The target is the transcriptional antiterminator Rof from Hydrogenovibrio, or possibly one domain of it.

Target sequence: MSISCHLYDQFEIAIMKHQQVKLSFHANKPDFVGHLKDLRTREGKEFVITESGDEICLDDVTDITVV

Starting nanobody, numbered sequentially along the chain: EVQLVESGGGLVQPGGSLRLSCAASGRTFGIRISGWFRQAPGQEREFVALILAANGVTDYSDSAKGRFTISRDNAKNTVYLQMNSLKPEDTGVYFCAALVGGETTPPYWGQGTQVTVSS

A model of the two together, with the target as the first chain:
């Protein structure tokens, strides 16, 4: 939970600053590289919305870095 | 809905100081991040400073570090930018921005306040 809260702040910061980010995922999914535009809560889960409109569940994300 | 109103801009000599205020109204307890951006003529809006509502963590642009301080007064729903040692390159329109959790919209923006640093 505390790690998820720290990650959530980093998503909010990246959206606010319009930063390009790299997202890493559990289970050897390929990294996402791009811009984020919004955060949404749906059915008790948190999602980030990419600039292209894709939804990524924060539960799947292990790290966010600015690139 | 959140509305942001900036104030405190003006004309100041190099080396001077200004304190900008950003008064928030509406659903202000939902604000997750407050920040300041600026825009000089012919340039894109650039990040200056931000502060997280939950824990008070701050971040600054390289040009602001050591000279500017962002702070928040939660009782007044107001965010401040103390600007010291001002330089002509700090001239521009300063915008307050707020990111509200759980909303689908981009950050809310104020109307801007002009800061001019000139001898």
């Amino acid at each position: 939970m505390s790690i998820s809260c720290h990650l959530y702040d980093q998503f909010e910061i990246a959206i606010m600053k319009h930063q390009q980010v790299k997202l890493s995922f559990h289970a050897n999914k390929p990294d996402f590289v791009g811009h984020l535009k919004d955060l949404r809560t749906r059915e008790g889960k948190e999602f980030v919305i990419t600039e292209s409109g894709d939804e990524i569940c924060l539960d799947d994300v292990t790290d966010i870095t600015v690139v | 809905e959140v509305q942001l109103v900036e104030s405190g801009g003006g004309l100041v000599q190099p080396g001077g100081s200004l304190r900008l205020s950003c008064a928030a109204s509406g659903r202000t307890f939902g604000i997750r991040i407050s920040g300041w951006f600026r825009q000089a003529p012919g340039q894109e809006r650039e990040f200056v400073a931000l502060i997280l509502a939950a824990n008070g963590v701050t971040d600054y642009s390289d040009s602001a570090k050591g000279r500017f301080t962002i702070s928040r007064d939660n009782a007044k729903n107001t965010v401040y930018l103390q600007m010291n040692s001002l330089k002509p390159e700090d001239t521009g329109v300063y915008f307050c921005a707020a990111l509200v959790g759980g909303e689908t919209t981009p950050p809310y923006w104020g109307q801007g306040t002009q800061v001019t640093v000139s001898s």

Every structure and binding outcome described here comes from computation, not from experiment.

## Step 1: L52→R and E103→R

In the starting nanobody, CDR2 residue L52 rests against the target's helical residues D9 and I13, while CDR3 residue E103 only grazes its strand residues D38 and L39. Replacing both with arginine is predicted to impair binding. The variant yields no reliable pose, so there are no contacts to explain the result, and the parent sequence is kept.

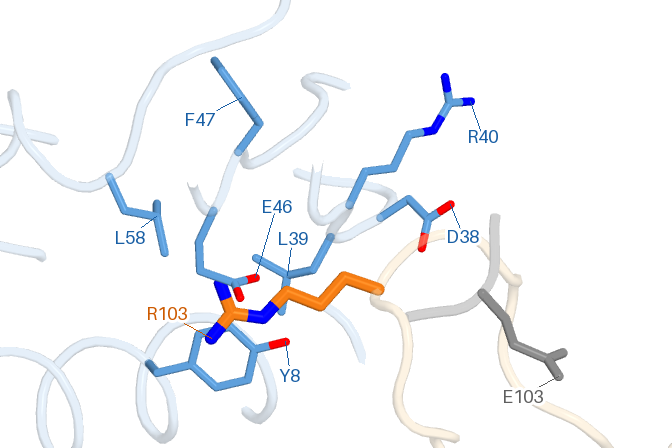
E103→R, overlaid on the earlier design's pose near target D38, L39 and R40, with the old side chain gray, the new one orange and target residues blue. Here and below, any dashes link polar atoms that lie close in one sampled model; only those that persist from model to model count as bonds in the text.

## Step 2: L52→R and P107→L

L52→R is now paired with P107→L, at a CDR3 proline that lies against target M16. The variant is a far better predicted binder and becomes the parent sequence.

R52 packs against D9, hydrogen-bonds to its backbone and forms salt bridges with D9 and E12, while L107 keeps the M16 contact. Elsewhere in CDR3, E103 gains a backbone hydrogen bond with target T41, and T105 gains hydrogen bonds to D38. Arginine plausibly suits the acidic patch better than leucine, and removing a proline may let the loop settle, but the two contributions cannot be separated.

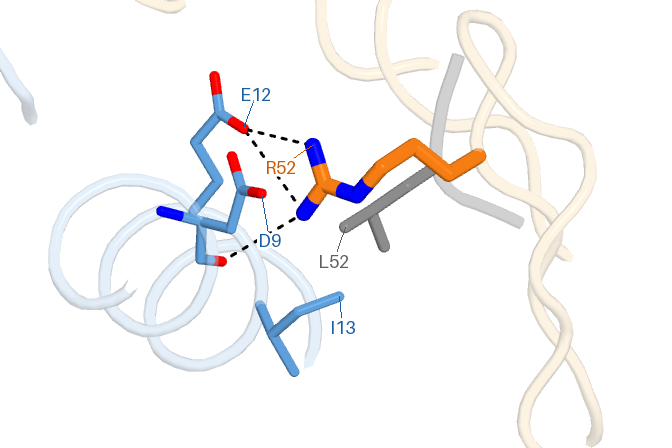
L52→R beside target D9, E12 and I13.

## Step 3: D59→Q

D59, in CDR2, forms a salt bridge with target K17. Its substitution by glutamine is predicted to strengthen binding, and is carried forward. Q59 hydrogen-bonds to the same lysine. The longer, neutral side chain may reach it comfortably, although the contacts do not show why this should surpass a charge pair.

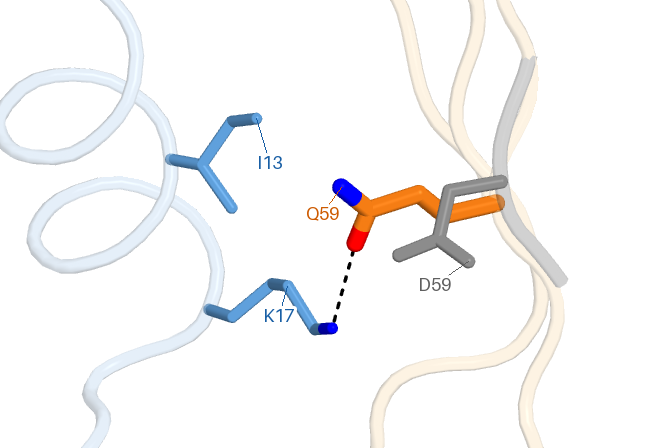
D59→Q beside target I13 and K17.

## Step 4: E103→R

The binder's E103, whose backbone bonds to that of target T41, is changed to arginine on its own. Predicted binding is essentially unchanged, and the parent sequence stays. R103 makes the same bond, which probably explains why reversing the side chain's charge matters so little.

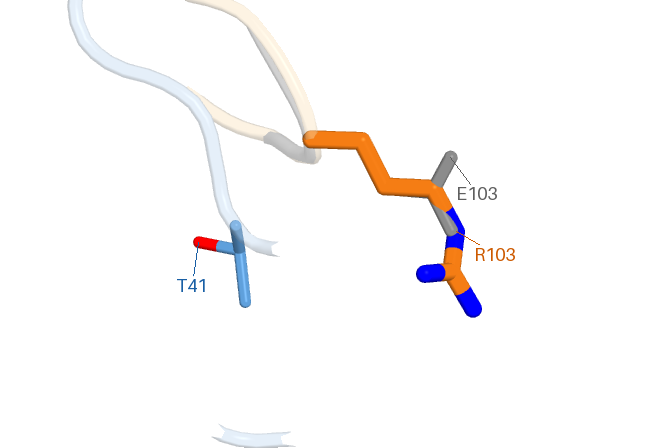
E103→R beside target T41.

## Step 5: A97→L

A97, at the base of CDR3, only brushes target M16. With leucine here, the nanobody is less likely to bind, by the model, and the substitution is dropped. L97 does pack against M16, but framework residue F37 loses its own contact with that methionine. The larger side chain seems to crowd a site that is already well filled.

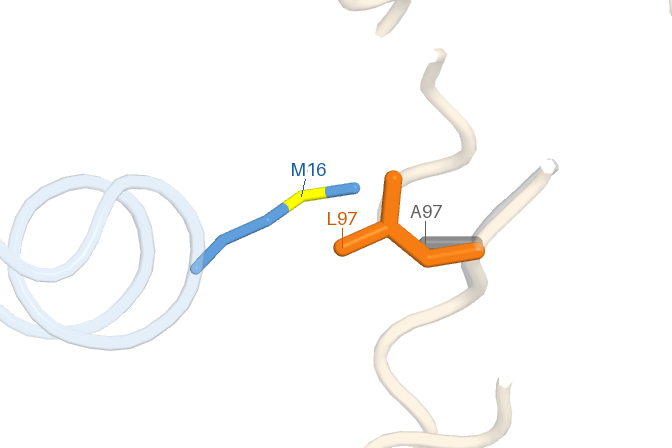
A97→L beside target M16.

## Step 6: Q59→D and E103→R

Q59, hydrogen-bonded to target K17, reverts to aspartate, and E103, backbone-bonded to T41, again becomes arginine. The pair leaves predicted binding about level and is not adopted. D59 restores the salt bridge and R103 retains the backbone bond. Given step 3, a loss might have been expected, so the advantage of glutamine appears modest or dependent on context.

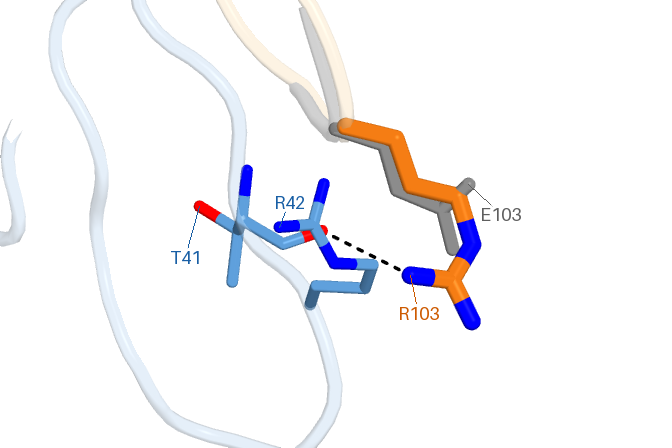
E103→R beside target T41 and R42.

## Step 7: E103→R and P106→R

E103→R, at the position bonded to target T41, is combined with P106→R, at a CDR3 proline with no consistent target contact. Together they are predicted to improve binding, and both enter the parent sequence.

R103 keeps its backbone bond, and R106 likewise finds no steady partner. The binder's T104 gains packing against D38, while T105 loses its hydrogen bonds to that residue. Since E103→R alone was neutral, the gain appears to require the change at 106, perhaps through loop shape or overall charge. No direct contact accounts for it.

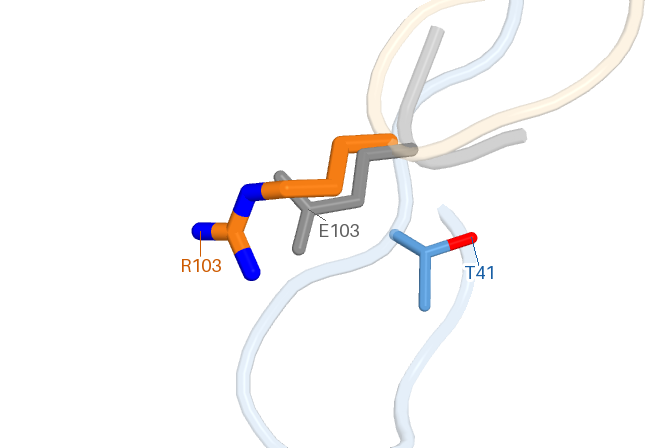
E103→R beside target T41.

## Step 8: R32→Y and A98→M

R32, in CDR1, forms salt bridges with target D9 and E12 and packs against E12; A98, in CDR3, lightly touches M16. Changing them to tyrosine and methionine, respectively, gives a poorer predicted binder, which is set aside.

Y32 only skims E12, and M98 makes no lasting contact. The binder's L99 loses M16, T104 trades packing on R40 for a hydrogen bond, and T105 loses a bond to L39. New contacts from L50 to K17 and R106 to D38 do not compensate. Either the lost salt bridges or a CDR3 disturbed by the bulkier methionine could be responsible.

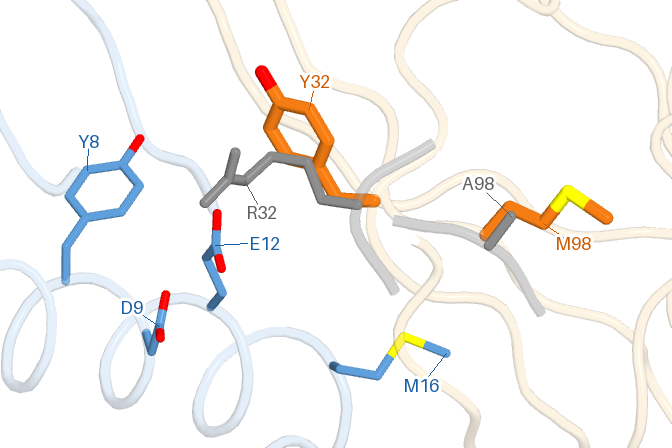
R32→Y and A98→M with target Y8, D9, E12 and M16.

## Step 9: A97→N and L99→K

A97, at the edge of target M16, becomes asparagine, and its CDR3 neighbor L99, which packs against E12, I15 and M16, becomes lysine. These substitutions are predicted to weaken binding greatly, and neither is kept. The model cannot place the variant with confidence. Polar and charged groups probably suit the nonpolar surface of I15 and M16 poorly, even with acidic E12 nearby, though neither substitution is isolated.

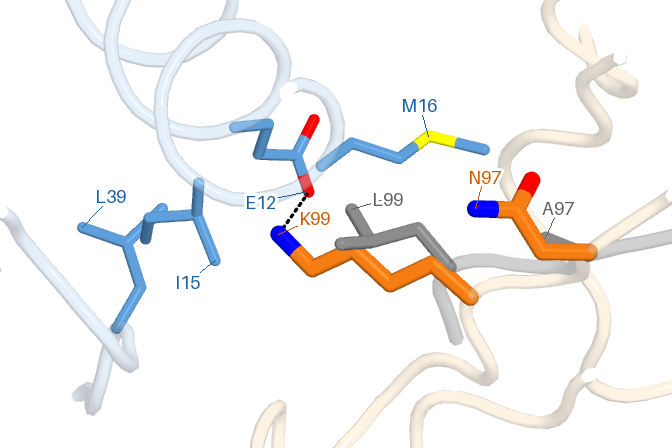
A97→N and L99→K with target E12, I15, M16 and L39.

## Step 10: R103→T

The binder's R103, paired through its backbone with target T41, is replaced by threonine. The variant is about as likely to bind, by the model, and arginine remains. The bond persists with T103, as it does with glutamate and arginine, suggesting that this position contributes mainly its backbone.

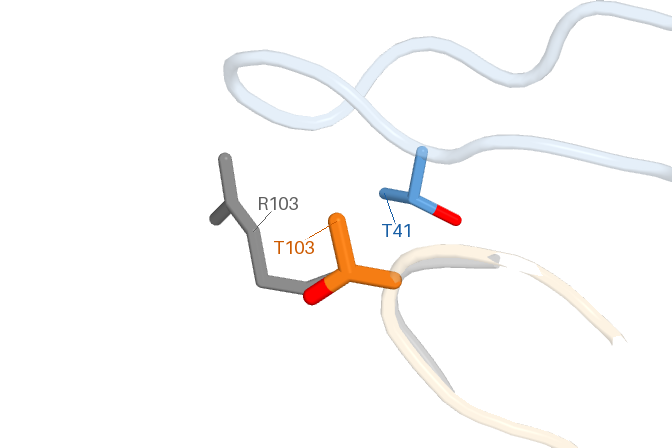
R103→T beside target T41.

## Step 11: R32→V and L107→M

R32, salt-bridged to target D9 and E12, becomes valine, while L107, packed against M16, becomes methionine. Predicted binding hardly moves, and the parent sequence is retained.

V32 makes only marginal contact with E12. M107 preserves the packing on M16, although L99 loses its contact there. Unless methionine offsets a loss, the salt bridges of R32 are dispensable, possibly because R52 engages the same two acids. This also cautions against blaming them alone for step 8.

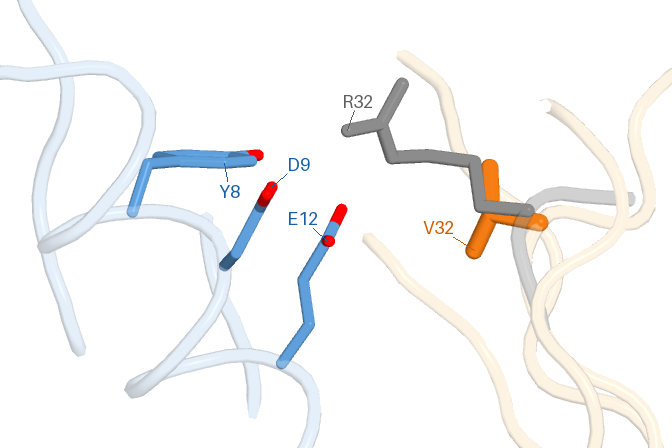
R32→V beside target Y8, D9 and E12.

## Step 12: T105→I

T105, in CDR3, packs against target L39 and hydrogen-bonds to its backbone through both main chain and side chain. Isoleucine at this position is predicted to impair binding and is discarded.

I105 retains the main-chain pairing, packs against I15, D38 and L39, and adds a backbone hydrogen bond involving D38, but it has no hydroxyl to offer L39. The binder's T104 loses its packing on D38 and R40 while gaining a hydrogen bond to D38, and Q59 gains contact with I13. The extra nonpolar contact apparently does not repay the lost hydroxyl bond and the shifted loop.

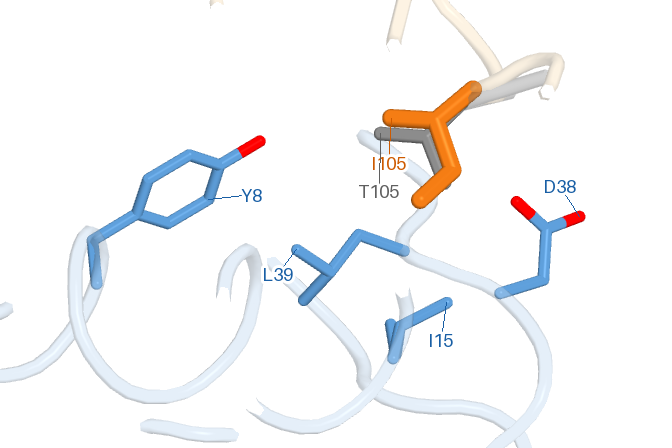
T105→I beside target Y8, I15, D38 and L39.

## Step 13: I33→Y

I33, in CDR1, lies against target E12 and M16. Substituting tyrosine makes no appreciable difference to predicted binding, so isoleucine stays. Y33 keeps both contacts and also reaches I13. The site seems to have room for an aromatic ring without rewarding it.

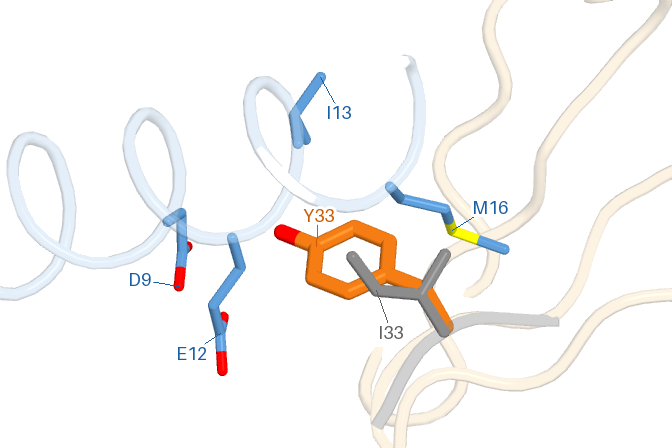
I33→Y beside target D9, E12, I13 and M16.

## Step 14: R52→Y and Q59→N

Two CDR2 residues change: R52, salt-bridged to target D9 and E12, becomes tyrosine, and Q59, hydrogen-bonded to K17, becomes asparagine. The result is a much poorer predicted binder, and the parent sequence stands. No trustworthy pose emerges. Tyrosine cannot pair charges with the acidic patch, and the shorter asparagine may fall short of K17. The first explanation agrees with step 2, but this variant cannot distinguish between them.

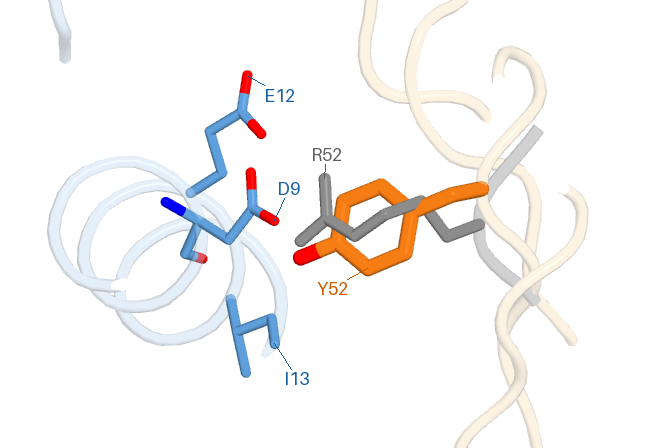
R52→Y beside target D9, E12 and I13.

## Step 15: S34→N and T105→G

S34, a CDR1 residue in slight contact with target M16, becomes asparagine, and T105, which packs against and hydrogen-bonds to L39, becomes glycine. By the model, this variant is far less likely to bind, and it is not retained.

N34 remains peripheral to M16. G105 gives up the L39 contacts for a backbone hydrogen bond with R40. In addition, R103 loses its bond to T41, T104 its packing on D38, and R32 its salt bridge with D9. A flexible glycine plausibly loosens CDR3 from the target strand, although N34 may contribute.

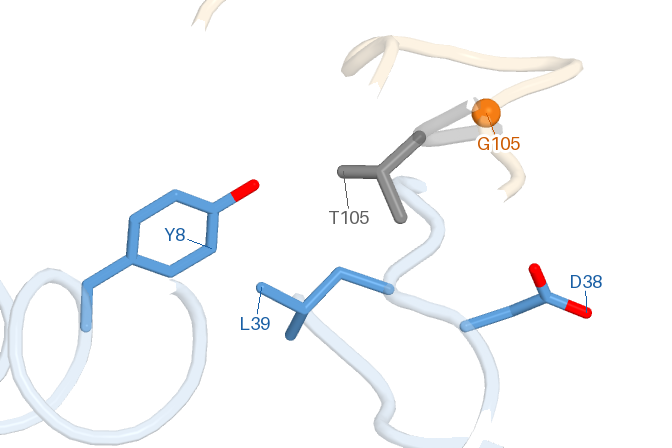
T105→G beside target Y8, D38 and L39.

## Step 16: I33→T and L99→V

The binder's I33 and L99 both pack against target E12 and M16, and L99 also meets I15. Their replacement by threonine and valine, respectively, is predicted to weaken binding sharply, and the parent sequence is kept. The pose is too uncertain to assign contacts. Both new side chains are smaller and threonine is more polar, so together they probably leave the helix around M16 poorly covered.

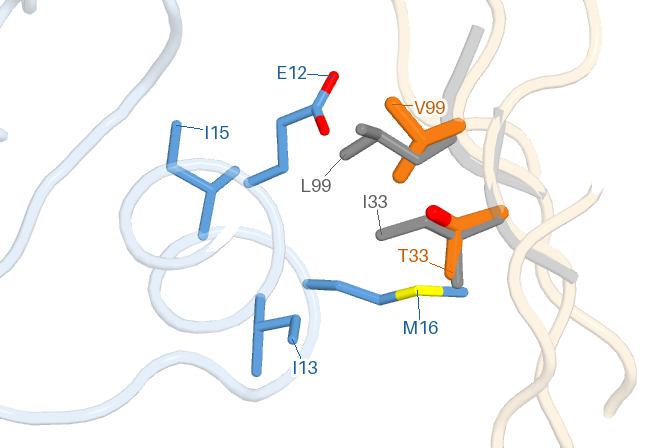
I33→T and L99→V, overlaid on the earlier design's pose near target E12, I13, I15 and M16.

## What the predictions favor

The best design is the parent sequence established in step 7, carrying L52→R, D59→Q, E103→R, P106→R and P107→L. It has a confidently modelled interface and is a far better predicted binder than the starting nanobody.

Final sequence: EVQLVESGGGLVQPGGSLRLSCAASGRTFGIRISGWFRQAPGQEREFVALIRAANGVTQYSDSAKGRFTISRDNAKNTVYLQMNSLKPEDTGVYFCAALVGGRTTRLYWGQGTQVTVSS

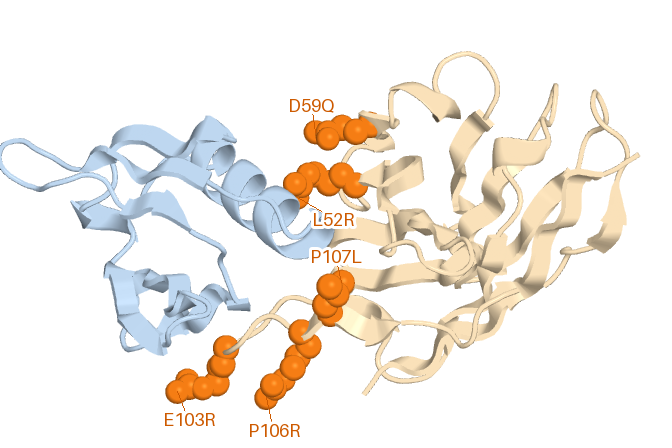
The final complex, with the target pale blue, the binder pale orange and side chains that differ from the start shown as orange spheres.

On the target's helix, the predictions favor nonpolar side chains around M16, supplied by the binder's I33, F37, L99 and L107, with L50 against I13 and F47 against K17. Tyrosine at 33 is tolerated, as is methionine at 107 in the one pairing tested, while 97 is best left small. The acidic D9 and E12 appear to call for arginine at binder position 52, whereas the arginine at 32 seems less important. K17 takes a polar partner at 59, with a tentative preference for glutamine over aspartate.

Along the target strand from D38 to T41, the predictions favor backbone pairing with CDR3. Position 103 accepts varied side chains, T104 packs against D38 and R40, and threonine at 105 offers L39 both packing and a hydroxyl. The improved designs also replace the prolines at 106 and 107, though always alongside another substitution. The changes to avoid are added bulk at 97, loss of the threonine at 105 and, on the evidence of paired substitutions, removal of the charge at 52 or smaller or more polar residues at 33 and 99.